# Tuning a minibinder against the lipoyl transferase LipB

The target was LipB, the lipoyl(octanoyl) transferase of Candidatus Marithrix sp. Canyon 246. None of these binders was made or assayed; all structures and binding effects were computed.

Target sequence: MLYQKNQILIRQLNLVPFEATYQAMQQFTNTRDADTPDELWLLEHPPVYTLGQAGKPEHLLNTNNIPIHKIDRGGQVTYHAPGQLIVYILMDVKRRKWGVKQLVRAMEQAVIDYLASKNIQATRRDKAPGVYVDEYKIAALGLRIRRGCSYHGLSISATRL

Starting minibinder, 85 residues: MRIRISVKQGGDNGQPLSKRQLELLKELLKRLYRIEITAEPDGSLTFTFDVEGKSEEELRREAERQKRFFKKYERKNEKILRELR

Backbone model:
Amino acid sequence: MLYQKNQILIRQLNLVPFEATYQAMQQFTNTRDADTPDELWLLEHPPVYTLGQAGKPEHLLNTNNIPIHKIDRGGQVTYHAPGQLIVYILMDVKRRKWGVKQLVRAMEQAVIDYLASKNIQATRRDKAPGVYVDEYKIAALGLRIRRGCSYHGLSISATRL
Amino acid sequence: MRIRISVKQGGDNGQPLSKRQLELLKELLKRLYRIEITAEPDGSLTFTFDVEGKSEEELRREAERQKRFFKKYERKNEKILRELR
Repeated sequence: MLYQKNQILIRQLNLVPFEATYQAMQQFTNTRDADTPDELWLLEHPPVYTLGQAGKPEHLLNTNNIPIHKIDRGGQVTYHAPGQLIVYILMDVKRRKWGVKQLVRAMEQAVIDYLASKNIQATRRDKAPGVYVDEYKIAALGLRIRRGCSYHGLSISATRL
Repeated sequence: MRIRISVKQGGDNGQPLSKRQLELLKELLKRLYRIEITAEPDGSLTFTFDVEGKSEEELRREAERQKRFFKKYERKNEKILRELR
């Protein structure tokens, strides 16, 4: 781990259960204070569907016994499975004096630069957080802000990299 | 002033980062925190970043606070993280 002005911790959690991780993010966000370092969690989940606040259950017609969790993230339905790298971003955005749009744009750019290092051209779309290669959303981005602090984050498809 | 901190991977903190994790993390830390990561031949990671308006003495004290802070902070959050494993 390393130190910066507001310190940051990087946690390699690897394969962890969704519900426990979701609860841990909420608890961390609810109990952190101005001196608490930001954290990035690197992980994957066993197969799971998550429904954000705009998610429509009727879009999940054949889940094949995969668990479904309705959660407080913005956005619609998202699928996670092993091989998809997830980064949860637990940042005090008010301490950084950032807006949520700045955070999302920086997350998008990091993914674009990562893909460019692999000779993959990727783009943003206006009013649709995410990173796209052709018509595919190769990285999904979604955040929740509570008390000026973020949780949730991004996921990147493994099968095309 | 530019600071370089080298950190061993593994040991108390688990396995080394995978190539994919490290490559994505490099870009995330660069964009989110202006931190550069270099992977060293011995498997350690060197973190490079700028610190504005600080003397060498202030930076030395900050490095010592960082060591104590990691120990204290890990204890504070250990309960939350144990439930994930």

The site combined hydrophobic strand residues of LipB, including I8, I10, L85, V87 and I89, with a helix bearing A106, A110, D113 and Y114. The binder laid its first helix across this surface, while its second and third helices reached neighboring patches. Each step below was compared with the baseline, the best design up to that point. Mutations always refer to the binder.

## 1. E27A/Q66E

Binder E27, in the first helix, lay against target A110, Y114 and the similarly charged D113. Q66, in the second helix, grazed target Y3 and Q7. Predicted binding was unchanged, and the starting design remained the baseline.

A27 still met target A110 and Y114, and E66 reached target K5. Any relief of charge repulsion may have been offset elsewhere, as binder Y73 lost its hydrogen bond to target E39.

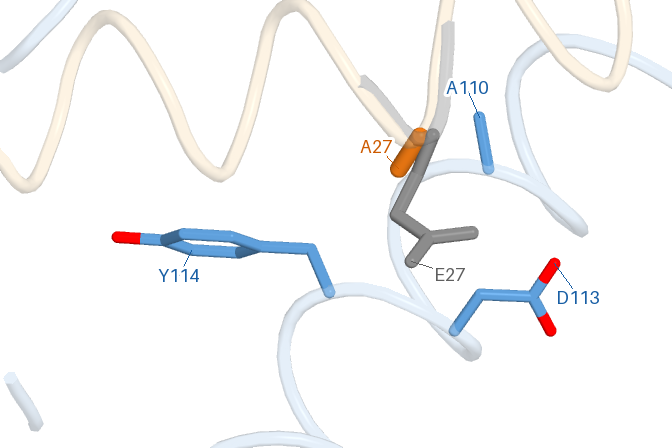
E27A beside target A110, D113 and Y114, with the old side chain in gray, the new one in orange and target residues in blue. Only one of the repeated predictions is pictured each time, with dashes for its possible hydrogen bonds; some don't hold up in repeat predictions, and the text doesn't count them.

## 2. F69W/R85K

F69, in the binder's second helix, rested on target P37, and the terminal R85 brushed target L13. The variant ranked about the same and was set aside.

The larger W69 ring met target D35 instead, while K85 made no lasting contact. Trading one contact for another apparently offered little.

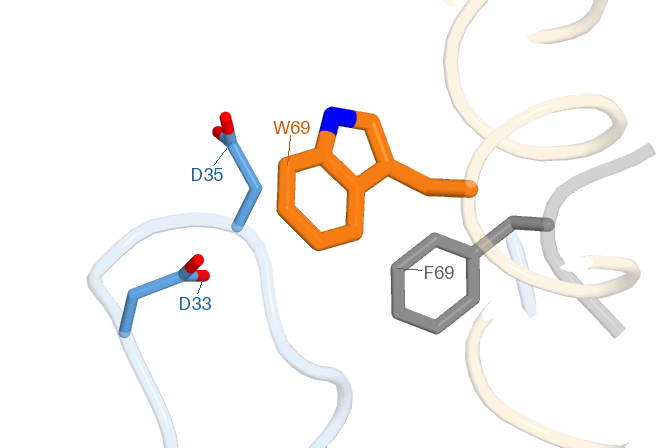
F69W near target D33 and D35, with the old binder superimposed on the new pose.

## 3. E62D/Q66A

Both mutations shortened side chains in the second helix, where E62 leaned on target Y3 and Q66 skimmed Y3 and Q7. The pair was computed to be neutral and was not kept.

D62 still reached target Y3, and A66 lightly touched Q7, suggesting that this pose needed neither longer side chain.

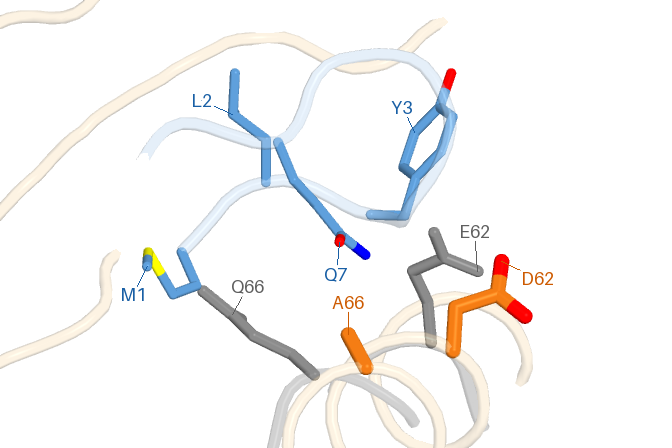
E62D/Q66A with target M1, L2, Y3 and Q7.

## 4. S18T/L81A

Binder loop residue S18 grazed target Q12, while L81, in the third helix, sat against target R11 and W41. Predicted affinity held level, so the baseline stayed.

T18 had no stable partner, and A81 only brushed target L13. Giving up the leucine's packing at no evident cost suggested that it contributed little.

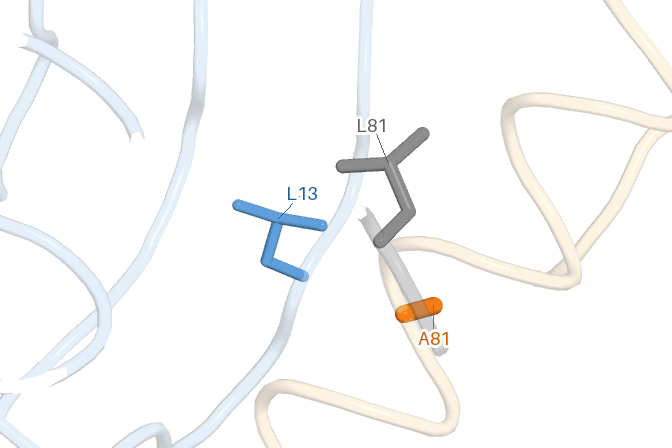
L81A near target L13, with the old binder overlaid on the new pose.

## 5. L28R/E52D

L28, in the first helix, nestled against target V87 and A110; E52, on a binder strand, had no persistent target contact. Predicted affinity fell sharply, and the variant was discarded.

The complex could not be modelled reliably, so its contacts were unknown. L28R was the likelier cause, although it was not tried alone, since a charged arginine is costly to bury among hydrophobic side chains.

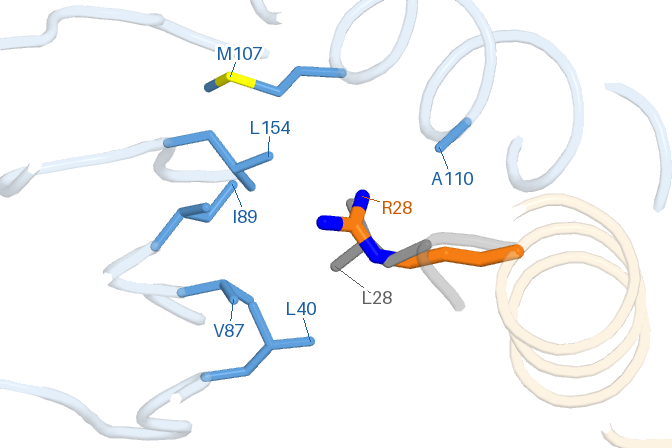
L28R placed on the earlier design's pose, among target L40, V87, I89, M107, A110 and L154.

## 6. L32G/Q66L

First-helix L32 fitted against target I89, M91, W98 and A106, and its backbone hydrogen-bonded to R96. Binder Q66 had only glancing contact with target Y3 and Q7. This pair ranked far worse and was dropped.

Again, no trustworthy pose emerged. Glycine removes the leucine's hydrophobic bulk and tends to destabilize helices, which probably mattered more than the change at position 66.

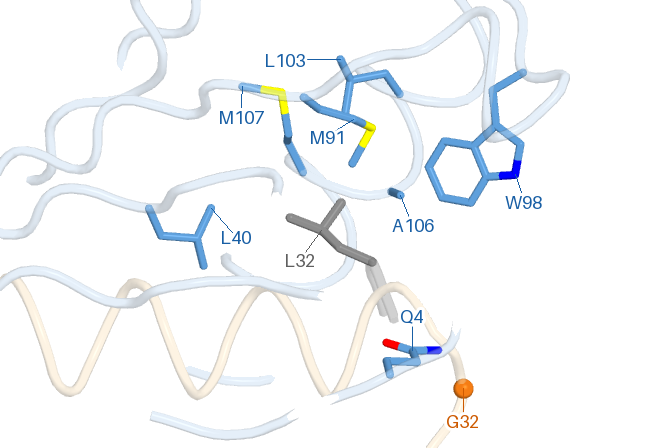
L32G placed on the earlier design's pose, near target M91, W98, L103 and A106.

## 7. S18L/N77R

Both positions lay in binder loops, S18 just touching target Q12 and N77 skimming target R11, F28 and E39. Predicted binding stayed about the same, and neither mutation was retained.

L18 still only grazed target Q12. R77 lay against target F28 and formed a salt bridge with E39, but it also approached the positive R11, which may have cancelled the benefit.

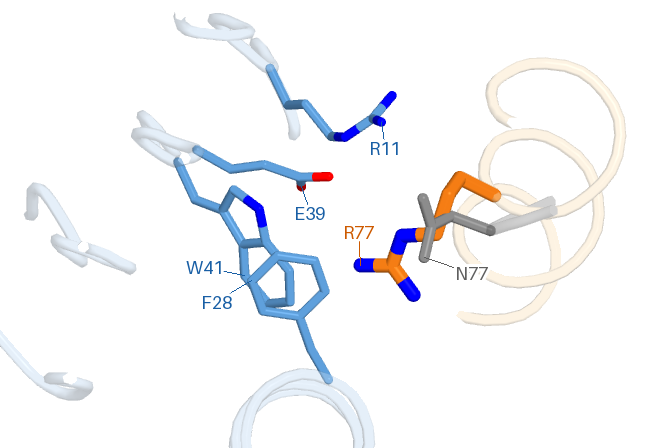
N77R with target R11, F28, E39 and W41.

## 8. E23L/F70I

First-helix E23 contacted target Y114 and formed a salt bridge with K118; second-helix F70 rested on target L9. The variant ranked level with the baseline, which stood.

L23 and I70 preserved the packing against target Y114 and L9, respectively. The salt bridge therefore seemed dispensable.

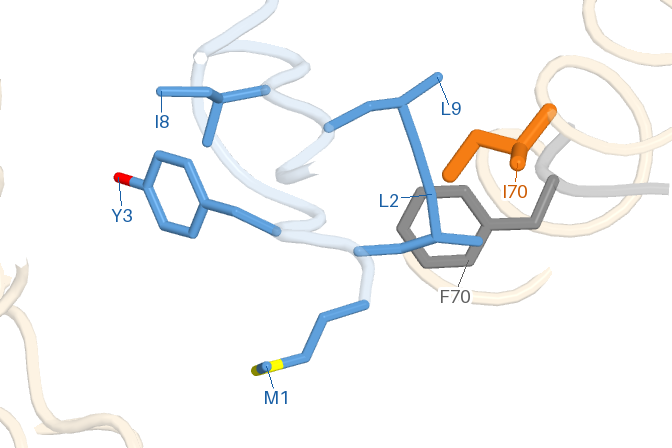
F70I with target M1, L2, Y3, I8 and L9.

## 9. N13V/E62K

Binder loop residue N13 had no regular contact with LipB, and second-helix E62 lay against target Y3. Predicted affinity rose, and N13V/E62K became the baseline.

V13 made a backbone-to-backbone hydrogen bond with target Q12, whereas K62 only brushed target Q4. Nearby, binder L25 gained packing on target L42, while binder P16 and Q21 lost hydrogen bonds to target Q12 and N14, respectively. Valine favors an extended backbone and may have helped the loop pair with the target strand, though neither mutation was tried alone.

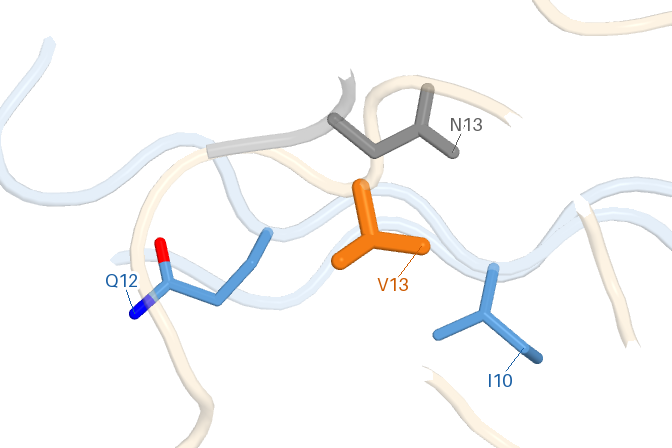
N13V beside target I10 and Q12.

## 10. D12N/R20E

Binder loop residue D12 lacked a steady partner on LipB. R20, in the first helix, hydrogen-bonded to the backbone of target G83 and touched L85. The computed effect was neutral, leaving the baseline in place.

E20 lost the hydrogen bond but stayed against target L85, and N12 skimmed target L9, I10 and R11. A positive charge at position 20 did not appear essential.

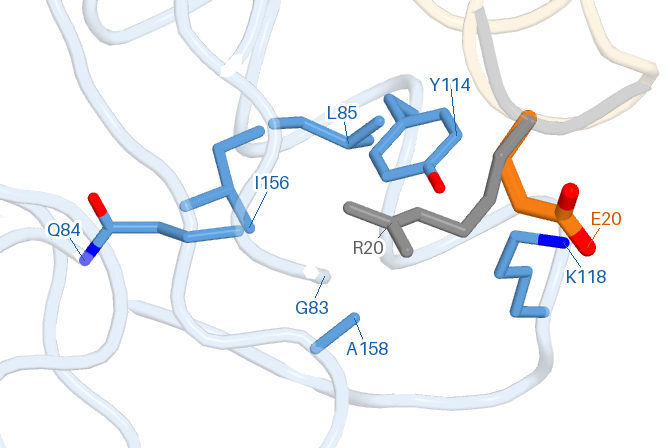
R20E near target G83, L85, Y114, K118 and I156.

## 11. E27K/Y73Q

Binder E27 still lay against target A110, Y114 and the acidic D113, while loop residue Y73 rested on target L9 and P37. Predicted binding was improved, and both mutations joined the baseline.

K27 kept the packing without the like-charge pairing, although no salt bridge appeared. Q73 stayed against target L9 and hydrogen-bonded to the backbone of I8 and I10, a role that suits an amide beside an exposed strand. Either mutation could have helped, but removing the acid at position 27 had brought no gain in step 1, so relief of repulsion was probably not the whole explanation.

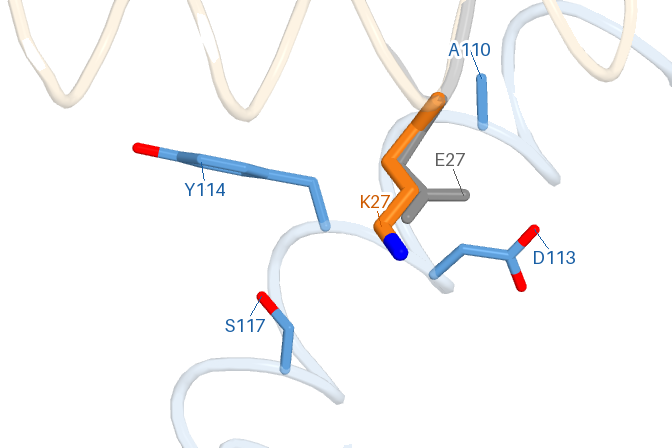
E27K with target A110, D113, Y114 and S117.

## 12. D12N/R31E

Binder D12 still had no lasting contact. First-helix R31 lay along target Q109 and A110 and formed a salt bridge with D113. The pair was computed to be unfavorable and was rejected.

E31 touched target A106, Q109 and A110 but put a negative charge beside D113, and binder L32 lost contact with A106. N12 merely grazed target Q12. The charge reversal seemed the more plausible cause.

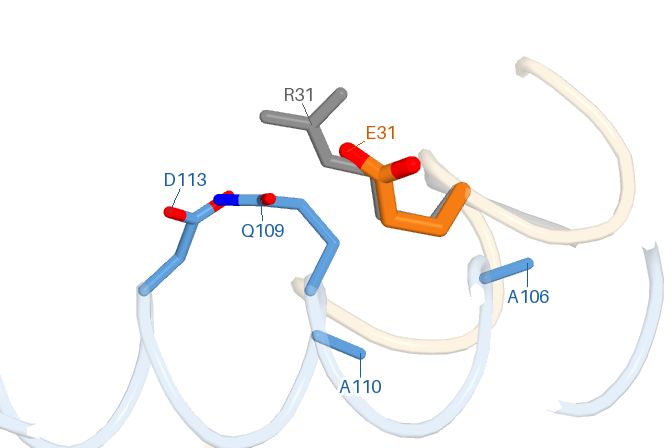
R31E with target A106, Q109, A110 and D113.

## 13. R31E/I80P

The same reversal of R31, the partner of target D113, came with a mutation of third-helix I80, which sat against target R11 and W41. Predicted affinity was essentially unchanged, and the baseline was kept.

P80 retained those neighbors. E31 again lay near target D113, and binder L32 again lost target A106. The contacts did not explain the difference from step 12; the cost of R31E may have been modest or offset by the proline.

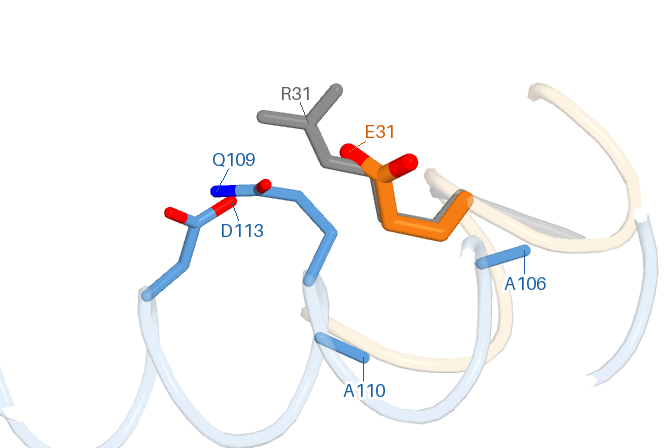
R31E in the R31E/I80P variant, near target A106, Q109, A110 and D113.

## 14. R31E/Q66N

In this baseline, binder R31 paired with target D113, while Q66 now lay against target Q4 and hydrogen-bonded to Q7 and the K5 backbone. The variant ranked worse and was not carried forward.

E31 repeated its like-charge approach to target D113, and N66 made only a hydrogen bond to target Q4. Both changes may have contributed, with asparagine perhaps too short to reach the glutamine's partners.

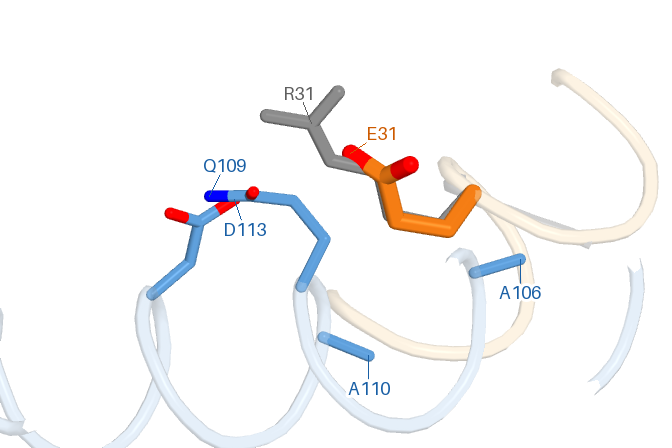
R31E in the R31E/Q66N variant, near target A106, Q109, A110 and D113.

## 15. Q15N/Q66N

Binder loop residue Q15 brushed target Q12 and N14, and Q66 engaged target Q4, K5 and Q7. Shortening both glutamines reduced predicted binding, so the baseline stood.

N15 gained hydrogen bonds to target N14 and the Q12 backbone, but N66 only leaned on target Y3. Binder F69 also lost target I8 and L9, and binder L32 lost target I89. Together with step 14, this suggested that glutamine's reach at position 66 had become useful.

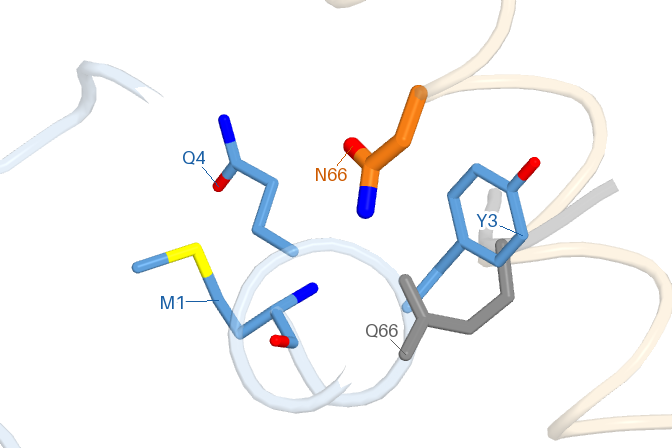
Q66N near target M1, Y3 and Q4, with the old binder superimposed on the new pose.

## 16. Y33M/F47Y

First-helix Y33 contacted target I8, M91 and R96 and hydrogen-bonded to D38. F47, on a binder strand, rested on target I10. Predicted binding was unchanged, and the pair was not adopted.

M33 lay against target N6 and I8, while Y47 only skimmed I10. The contacts did not reveal why these losses were tolerated.

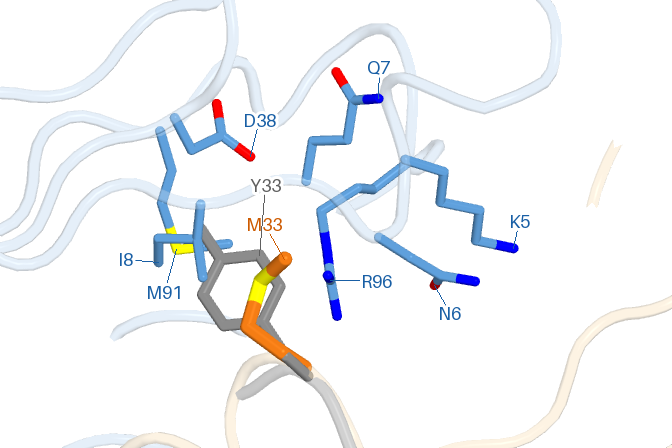
Y33M near target N6, I8, D38, M91 and R96.

## The final design and what the target favored

The best design came from step 11 and carried N13V/E27K/E62K/Y73Q. It ranked far better than the start, and its interface was predicted with confidence.

Final sequence: MRIRISVKQGGDVGQPLSKRQLELLKKLLKRLYRIEITAEPDGSLTFTFDVEGKSEEELRRKAERQKRFFKKQERKNEKILRELR

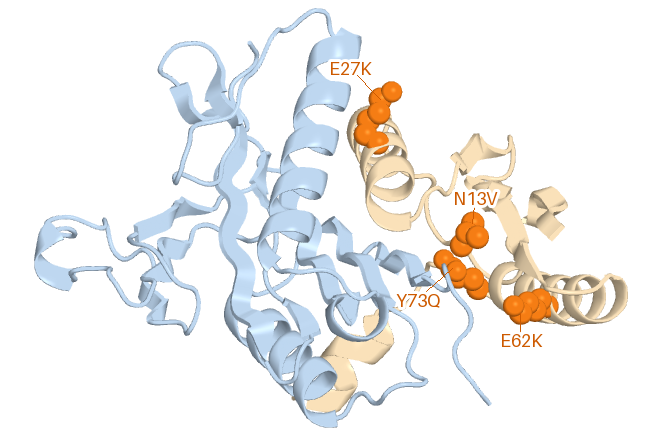
The whole final complex, with LipB in pale blue, the binder in pale orange and side chains that differ from the start as orange spheres.

The predictions favored a leucine-rich helix face, with binder L24, L25, L28, L29 and L32 covering the hydrophobic surface formed by LipB's strands and helix. The largest predicted losses accompanied arginine at 28 and glycine at 32, so both positions appeared to need a substantial nonpolar side chain.

Around that core, the predictions favored hydrogen bonds to the target's N-terminal backbone, made by the main chain of binder V13 and by glutamines at 66 and 73. Near target D113, they leaned toward basic residues at binder positions 27 and 31. All these preferences were inferred from paired mutations.

Binder positions 20, 23, 33 and 81 tolerated the substitutions tried. The changes to avoid, by these predictions, were charge or lost bulk in the leucine core and, less certainly, an acid at 31 or a shorter amide at 66.